# Substitutions in a nanobody against ribosomal protein uL23

The target is large ribosomal subunit protein uL23 from a Planctomycetota bacterium, possibly a single domain of it: MDPYQIVKRPLHTEKSVADRDQRHTYHFEVAPDASKEDIKKAIEKIFEVRVADVRTMSRHGKPRRSRMKLVHTSGWKKALVTLAEGDNIDLGY

The starting binder is a nanobody (VHH): EVQLVESGGGLVQPGGSLRLSCAASGGTIFTGAMGWFRQAPGKEREFVAAIIQIFGLTAYADSVKGRFTISADNSKNTAYLQMNSLKPEDTAVYYCAKKRPGNTYDWGQGTLVTVSS

Computed backbone of the complex, before any changes:
């Protein structure tokens, strides 16, 4: 898969900041069909860093009504990407 | 390794503007982080600005926020630093840098910026 279609955007939440500071773990929205290996390769190419671990979780789409039916929007996938010691994605020093 | 060549330095009056360029070869600047650092005489090299072009992420040192703008032109494989409202304390050798895996850098040779009346 194209790395730029796999990694969609960085996520910034209070939990993602804590994981970054404590565990070298960065949160991303990724393509729902991306494997952990796809995500690792994409992050390493995009940010030019070494990835130690990838964990993923699927997130449900939101319910909404369409023509008197209850449907769900497309789900999405969250990746928790832990970098090797000595690497970071932070800007600034 | 990426080879980096800075240009655009010179002498400018306080309040003036200058645009630095960093031409890269032997590798792309589209991926990873590109940055600018500076070193004044007798001081340690300090961070000025950085960009990760693919996500439009930028960061600036507090001392230059609002005055300096980092950008990149992927088609020319070149990064830029637009420096406005220059002050005497901005006088330094400016270095372009490309971040590499393992949190190391490829450095340019530097370009001198002197802000003096």
């Amino acid at each position: 898969m194209d790395p730029y279609q796999i990694v969609k955007r960085p996520l910034h939440t209070e939990k993602s900041v804590a994981d970054r500071d404590q565990r070298h773990t960065y949160h991303f929205e990724v393509a729902p069909d991306a494997s952990k290996e796809d995500i690792k390769k994409a992050i390493e190419k995009i940010f030019e860093v070494r990835v130690a671990d990838v964990r993923t979780m699927s997130r449900h789409g939101k319910p909404r009504r369409s023509r008197m039916k209850l449907v769900h929007t497309s789900g999405w996938k969250k990746a928790l990407v832990t970098l090797a010691e000595g690497d970071n994605i932070d800007l600034g020093y | 390794e990426v080879q980096l060549v800075e240009s655009g330095g010179g002498l400018v009056q306080p309040g003036g503007s200058l645009r630095l360029s960093c031409a890269a070869s032997g590798g792309t600047i589209f991926t990873g982080a590109m940055g600018w650092f500076r070193q004044a005489p007798g001081k340690e090299r300090e961070f000025v600005a950085a960009i990760i072009q693919i996500f439009g992420l930028t960061a600036y040192a507090d001392s230059v926020k609002g005055r300096f703008t980092i950008s990149a032109d992927n088609s020319k494989n070149t990064a830029y630093l637009q420096m406005n409202s220059l002050k005497p304390e901005d006088t330094a050798v400016y270095y372009c840098a490309k971040k590499r895996p393992g949190n190391t850098y490829d450095w340019g040779q530097g370009t001198l910026v002197t802000v003096s009346s």

Numbering runs sequentially along each chain, without an antibody scheme. The site on the target includes helix residues Tyr4, Ile46 and Phe47, a strand from Lys8 to Pro10, and loops spanning Glu48 to Arg50 and Gly86 to Gly92. The binder's CDR1 lies against target Tyr4 and Lys45 to Glu48, CDR2 covers a largely hydrophobic surface reaching target Leu91, and CDR3 meets polar target residues Glu48, Asp87 and Asn88.

Every structure and outcome here is computed, with nothing measured. Each trial alters two binder residues in the parent sequence, the best design so far, which is replaced only when a variant outranks it.

## Trial 1: serine in place of Ala59, aspartate in place of Gly102

Ala59 rests on target Leu91, and the Gly102 backbone hydrogen-bonds to target Asp87. The variant scores far below the parent sequence. It has no reliable modelled pose; repulsion between the new aspartate and Asp87 is one possible cause.

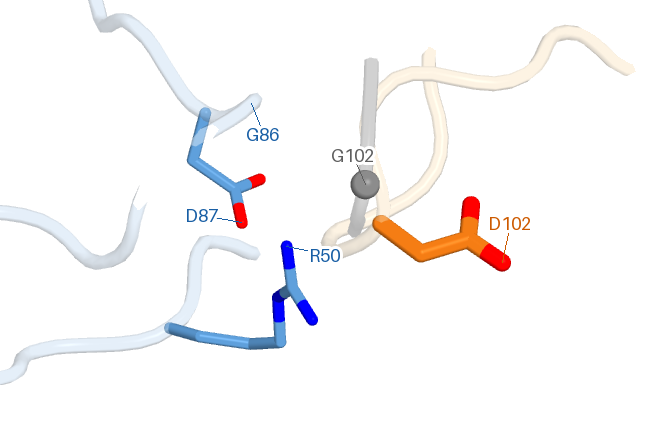
Aspartate in place of Gly102, overlaid on the earlier pose near target Arg50, Gly86 and Asp87, with the old residue gray, the new orange and the target blue. Throughout, dashed lines are the polar contacts of just the one model drawn; the description keeps to bonds found in a majority of the models.

## Trial 2: leucine in place of Ile54, histidine in place of Tyr105

Ile54 contacts target Tyr4 and Ile46, while Tyr105 grazes target Tyr93. This pair ranks worse. Both new residues keep those partners, but binder Thr31 loses target Lys45 and Glu48, hydrogen bond included. Leucine's different shape may disturb the neighboring CDR1.

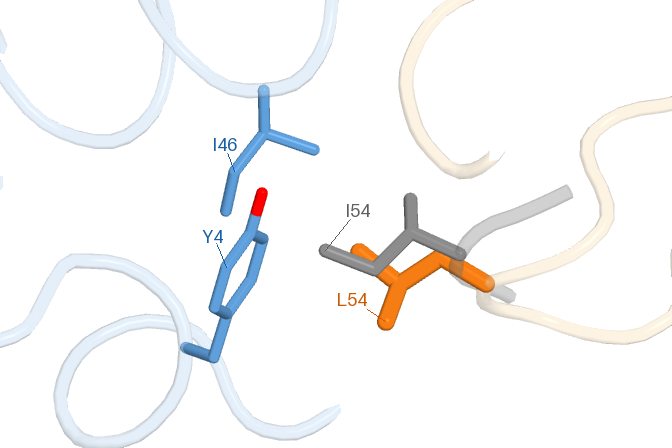
Leucine in place of Ile54, beside target Tyr4 and Ile46.

## Trial 3: phenylalanine in place of Leu57, arginine in place of Ala59

Leu57 only brushes target Pro10 and Leu91, and Ala59 sits against Leu91. The ranking is essentially unchanged, so the parent sequence stays. Phe57 meets target Asp90, while Arg59 forms a salt bridge with Asp90 and a hydrogen bond to the Leu91 backbone. Losses elsewhere, including the bond from binder Lys99 to target Asn88, may cancel these gains.

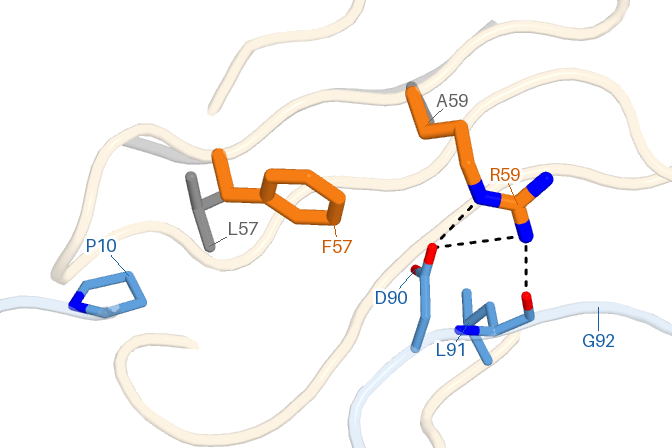
Arginine in place of Ala59 and phenylalanine in place of Leu57, near target Asp90 and Leu91.

## Trial 4: glutamine in place of Thr31, glutamate in place of Gly102

Thr31 touches target Lys45 and Ile46 and hydrogen-bonds to Glu48; Gly102 bonds to target Asp87. The substitutions are predicted to diminish binding sharply. No dependable pose emerges. An acid near Asp87 is again suspect, though glutamine may also be too long to replace threonine.

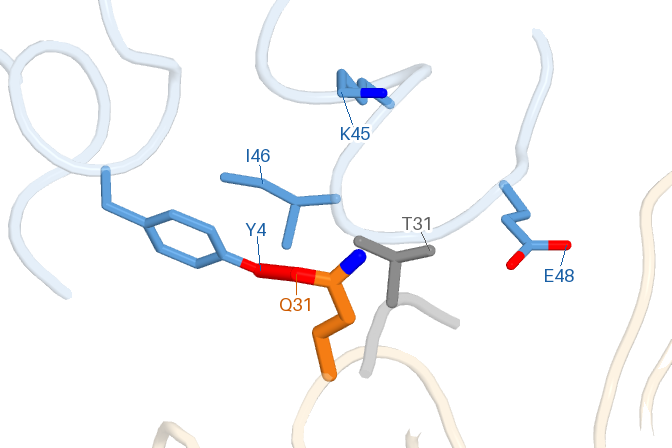
Glutamine in place of Thr31, with target Lys45, Ile46 and Glu48.

## Trial 5: serine in place of Ala33, valine in place of Ile54

Ala33 scarcely reaches target Leu91, and Ile54 lies on target Tyr4 and Ile46. The variant scores above the parent sequence, and both substitutions are carried forward. Ser33 has no consistent target contact, while Val54 keeps both partners. Valine may fit more easily, being smaller but still β-branched, although its effect cannot be separated from serine's.

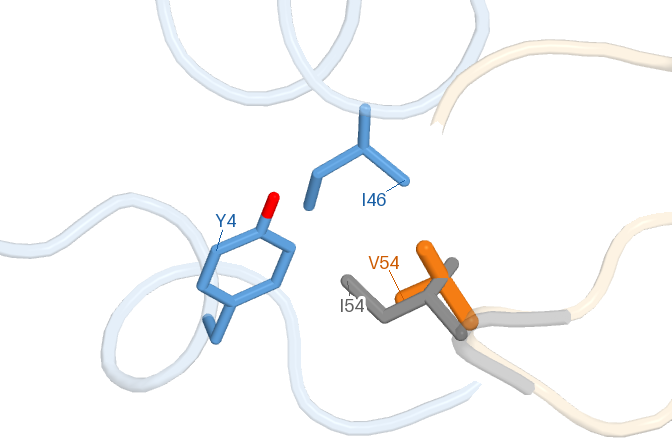
Valine in place of Ile54, beside target Tyr4 and Ile46.

## Trial 6: leucine in place of Phe55, isoleucine in place of Lys99

In the new parent sequence, Phe55 spans target Val7 to Pro10 and Phe47, and Lys99 hydrogen-bonds to target Asn88, including its backbone. The result is a much poorer predicted binder. Leu55 contacts target Ile46 and Phe47 but leaves the strand, and Ile99 merely grazes target Glu48. Losing either the ring's coverage or the polar bonds could account for this.

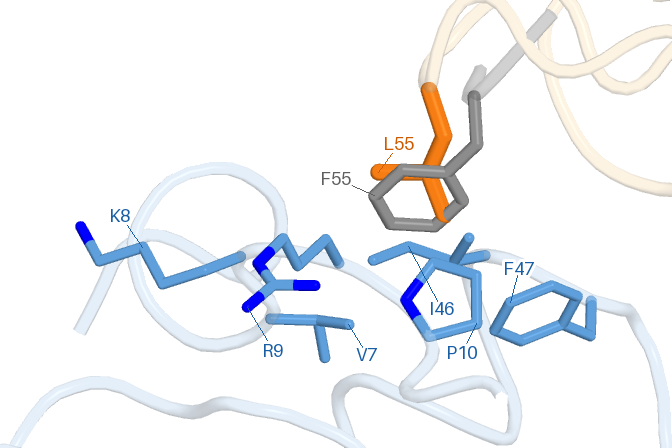
Leucine in place of Phe55, with target Val7 to Pro10, Ile46 and Phe47.

## Trial 7: valine in place of Phe30, lysine in place of Pro101

Phe30 leans on target Tyr4, and Pro101 on target Glu48 and Arg50. The design ranks worse. Lys101 adds a backbone hydrogen bond with Glu48 and contact with target Val49, and binder Asn103 gains hydrogen bonds, but Val30 hardly reaches Tyr4. The lost aromatic contact may outweigh the additions.

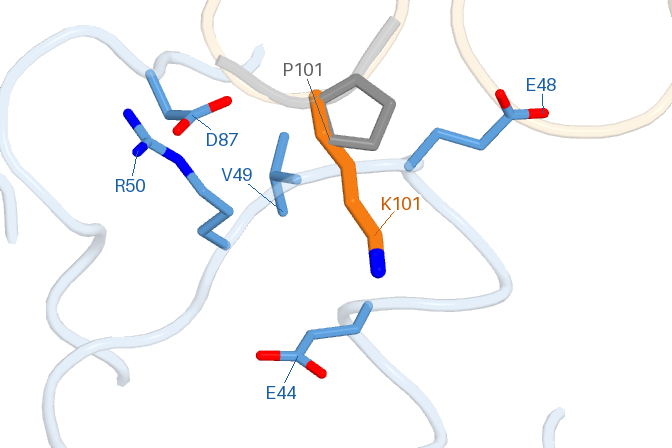
Lysine in place of Pro101, near target Glu48, Val49 and Arg50.

## Trial 8: asparagine in place of Thr31, histidine in place of Pro101

Thr31 contacts target Ile46 and bonds to Glu48, while Pro101 touches target Glu48 and Arg50. This combination scores far below the parent sequence. The binder cannot be placed with confidence, perhaps because two neighbors of Glu48 change at once.

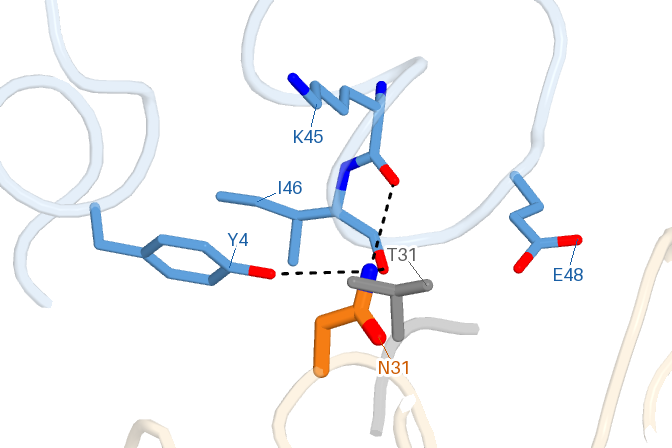
Asparagine in place of Thr31, near target Ile46 and Glu48.

## Trial 9: asparagine in place of Ser33, tyrosine in place of Phe55

Ser33 has no regular partner, whereas Phe55 covers target Val7 to Pro10 and Phe47. The variant ranks far worse. Its pose is uncertain; tyrosine's hydroxyl may be costly to bury, or asparagine may crowd CDR1.

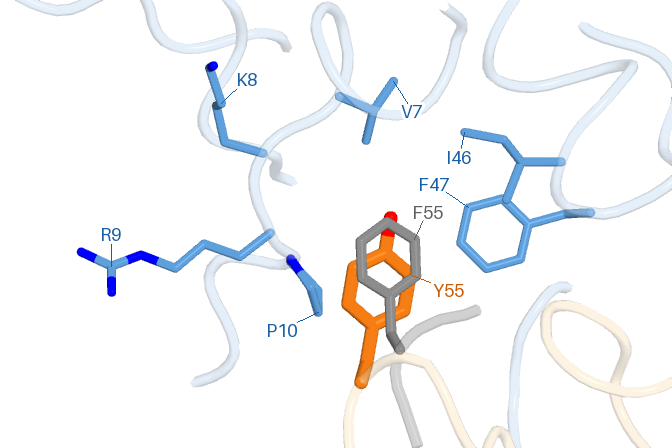
Tyrosine in place of Phe55, with target Val7 to Pro10 and Phe47.

## Trial 10: alanine in place of Ser33, aspartate in place of Leu57

Ser33 makes no lasting contact, and Leu57 now rests on target Leu91. Together the substitutions are predicted to diminish binding. Ala33 just brushes Leu91, and Asp57 only skims target Pro10 and Leu91. A carboxylate probably suits this nonpolar patch poorly, though the reversion at position 33 may contribute.

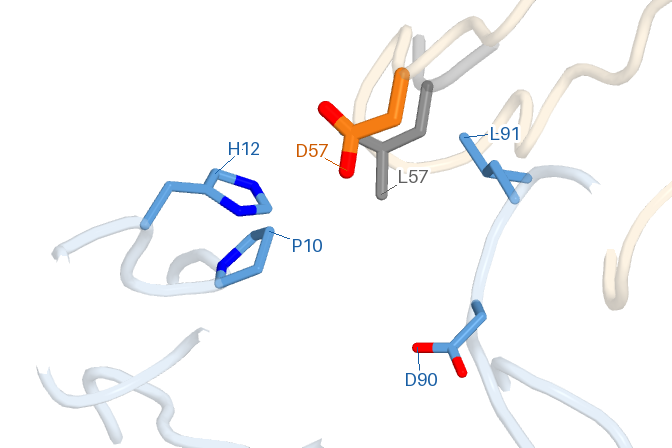
Aspartate in place of Leu57, near target Pro10, Asp90 and Leu91.

## Trial 11: leucine in place of both Gly32 and Phe55

Gly32 shares a backbone hydrogen bond with target Ile46, and Phe55 covers the target strand and Phe47. This is a far poorer predicted binder. The pose shifts: Leu32 has no stable contact, Leu55 moves to target Tyr4 and Ile46, and binder Thr31 loses its bond to target Glu48. A side chain at position 32 may obstruct the backbones' approach, but Leu55 also accompanies the drop in trial 6.

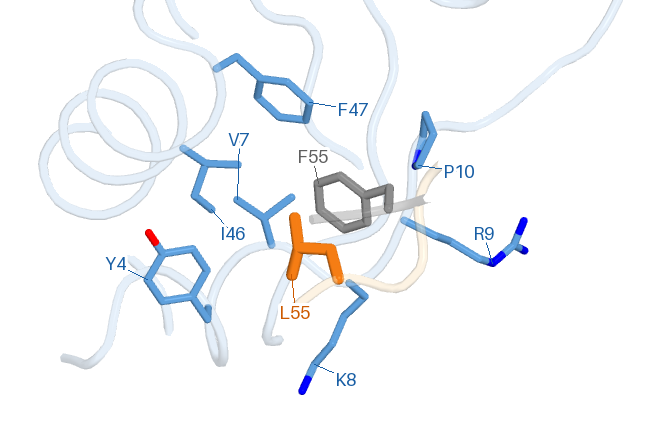
Leucine in place of Phe55, with target Tyr4, Val7 to Pro10 and Ile46.

## Trial 12: lysine in place of Gly32, methionine in place of Asn103

Gly32 bonds to the backbone of target Ile46, and Asn103 touches target Gly86. The pair ranks far below the parent sequence. Without a trustworthy pose, crowding at position 32 is only a plausible explanation.

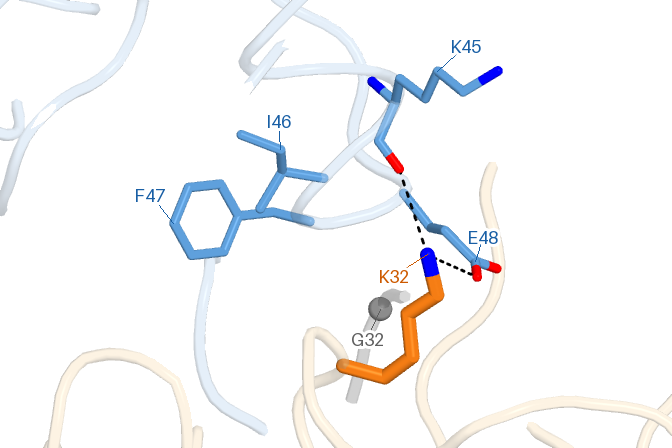
Lysine in place of Gly32, beside target Lys45 to Glu48.

## Trial 13: histidine in place of Phe30, asparagine in place of Gly32

Phe30 meets target Tyr4, and Gly32 pairs with target Ile46. Predicted binding is greatly diminished. The complex is poorly defined; even asparagine may be too large at position 32, and histidine offers Tyr4 a more polar ring.

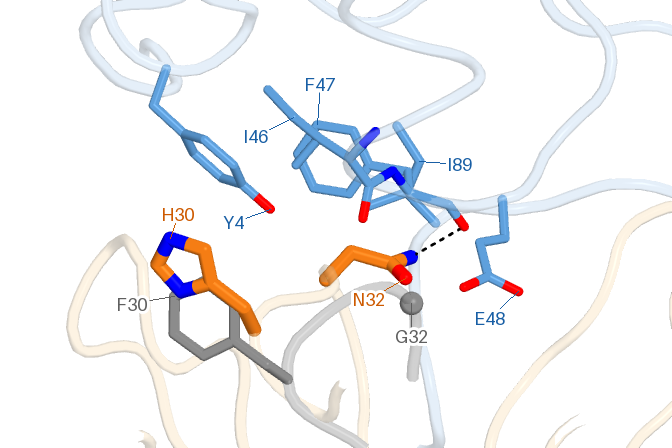
Asparagine in place of Gly32 and histidine in place of Phe30, near target Tyr4 and Ile46.

## Trial 14: isoleucine in place of Val54, phenylalanine in place of Leu57

Val54 sits on target Tyr4 and Ile46, and Leu57 on target Leu91. The design ranks much worse. Those contacts persist and Phe57 adds target Pro10, while binder Lys99 loses its bond to the backbone of target Asn88. Extra CDR2 bulk may strain the fit, but the contacts hardly explain so large a drop.

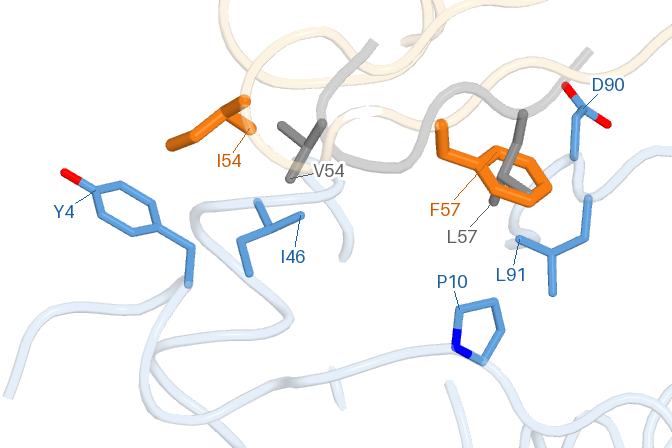
Isoleucine in place of Val54 and phenylalanine in place of Leu57, with target Tyr4, Pro10, Ile46 and Leu91.

## Trial 15: tyrosine in place of Gly32, lysine in place of Pro101

Gly32 hydrogen-bonds to target Ile46, and Pro101 lies against target Glu48 and Arg50. The variant scores far below the parent sequence. No convincing pose is found. Since Lys101 is compatible with a pose in trial 7, the bulky tyrosine is the likelier cause.

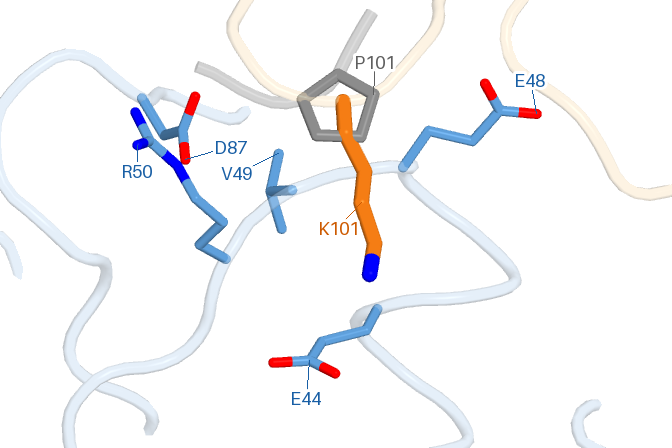
Lysine in place of Pro101, with target Glu48, Val49 and Arg50.

## Trial 16: isoleucine in place of Leu57, lysine in place of Arg100

Leu57 contacts target Leu91, while Arg100 lightly touches target Glu48 and Asp87. These substitutions are predicted to boost binding, and both enter the parent sequence. Ile57 and Lys100 keep the same partners, so the contacts leave the gain unexplained. Each preserves its position's chemistry, and neither can be credited alone.

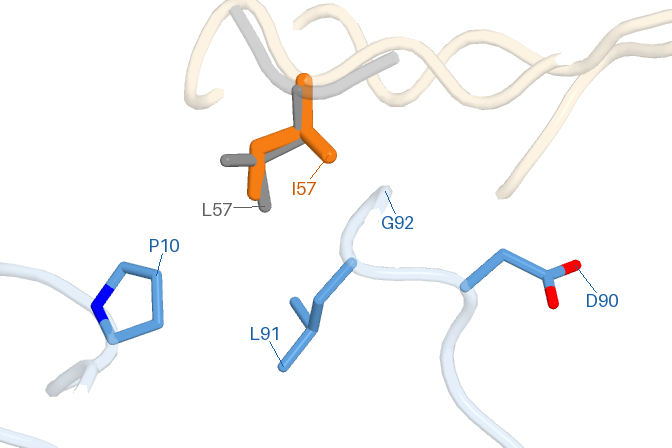
Isoleucine in place of Leu57, near target Pro10, Asp90 and Leu91.

## Trial 17: histidine in place of Gly32, glutamate in place of Gly102

These glycines make backbone hydrogen bonds to target Ile46 and Asp87, respectively. Replacing them gives a much poorer predicted binder. Its placement is unreliable, consistent with crowding at position 32, charge repulsion at 102, or both.

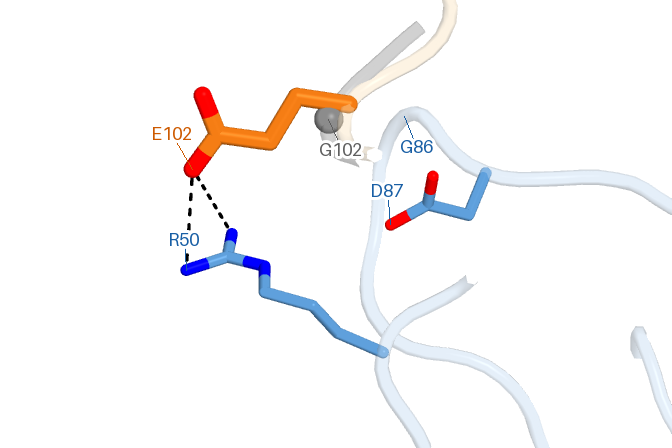
Glutamate in place of Gly102, near target Arg50, Gly86 and Asp87.

## Trial 18: tyrosine in place of Phe30, methionine in place of Pro101

Phe30 touches target Tyr4, and Pro101 target Glu48 and Arg50. The variant scores about level with the parent sequence and is not adopted. Tyr30 retains Tyr4, and Met101 adds target Val49 and a backbone bond with Glu48, while binder Phe55 loses target Lys8. Comparison with trial 7 suggests that a ring at position 30 matters more than proline at 101.

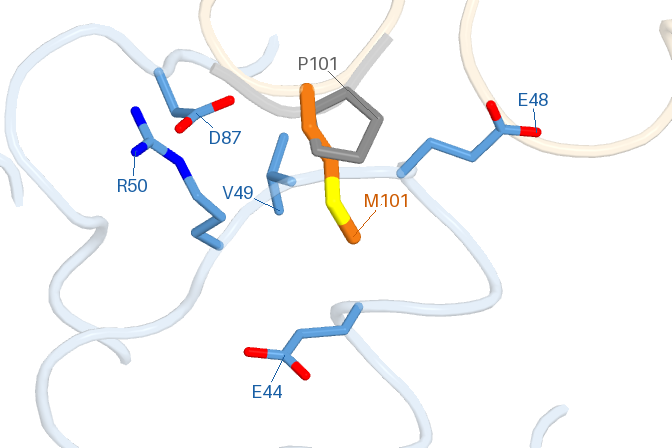
Methionine in place of Pro101, beside target Glu48, Val49 and Arg50.

## Trial 19: leucine in place of both Val54 and Ile57

Val54 contacts target Tyr4 and Ile46, and Ile57 target Leu91. This design ranks far worse. The leucines keep those partners, but binder Phe30 loses Tyr4 and binder Thr31 loses target Glu48. The resemblance to trial 2 suggests that Leu54 unsettles CDR1.

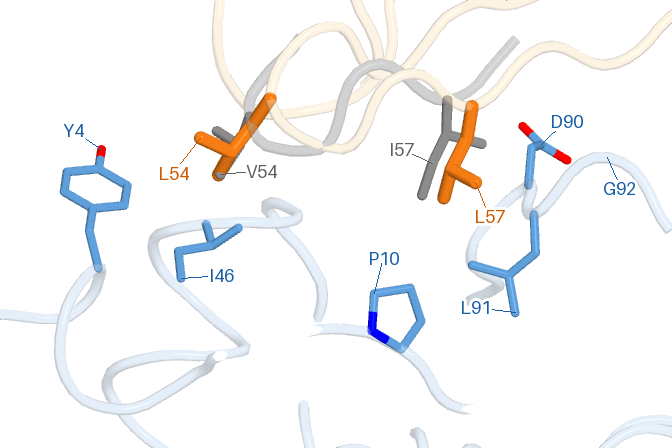
Leucine in place of Val54 and Ile57, with target Tyr4, Ile46 and Leu91.

## The final design

The best design comes from trial 16: EVQLVESGGGLVQPGGSLRLSCAASGGTIFTGSMGWFRQAPGKEREFVAAIIQVFGITAYADSVKGRFTISADNSKNTAYLQMNSLKPEDTAVYYCAKKKPGNTYDWGQGTLVTVSS

It carries Ser33, Val54, Ile57 and Lys100 and ranks far better than the starting nanobody. Its interface is predicted with moderate confidence.

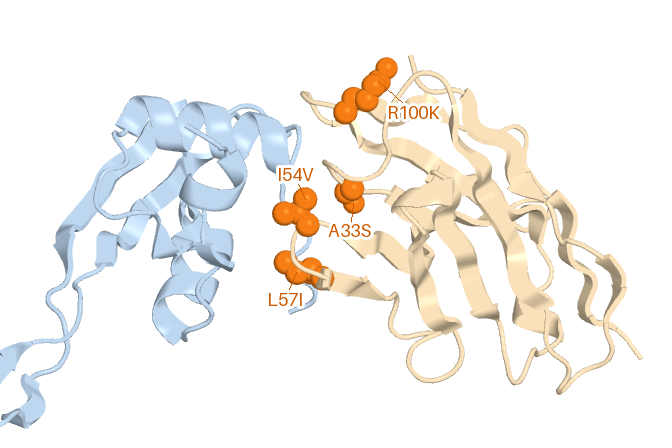
The final complex, with the target pale blue, the binder pale orange and side chains that differ from the start as orange spheres.

## What this target wants from a binder

The predictions favor a hydrophobic center with polar contacts alongside. In the binder, that means phenylalanine at 55 across target Val7 to Pro10 and Phe47, phenylalanine or tyrosine at 30 against target Tyr4, compact valine at 54 beside target Ile46, and isoleucine at 57 on target Leu91. On the polar side, binder Thr31 hydrogen-bonds to target Glu48, binder Lys98 forms a salt bridge with it, and binder Lys99 bonds to target Asn88. Glycines at binder positions 32 and 102 supply backbone bonds to target Ile46 and Asp87.

The predictions disfavor binders with a side chain at 32, an acid at 57 or 102, leucine at 54, an amide at 31, or leucine or tyrosine at 55. Because substitutions come in pairs, these preferences remain inferences. Added contacts do not reliably improve the ranking, and both gains come from conservative substitutions that preserve the main existing ones.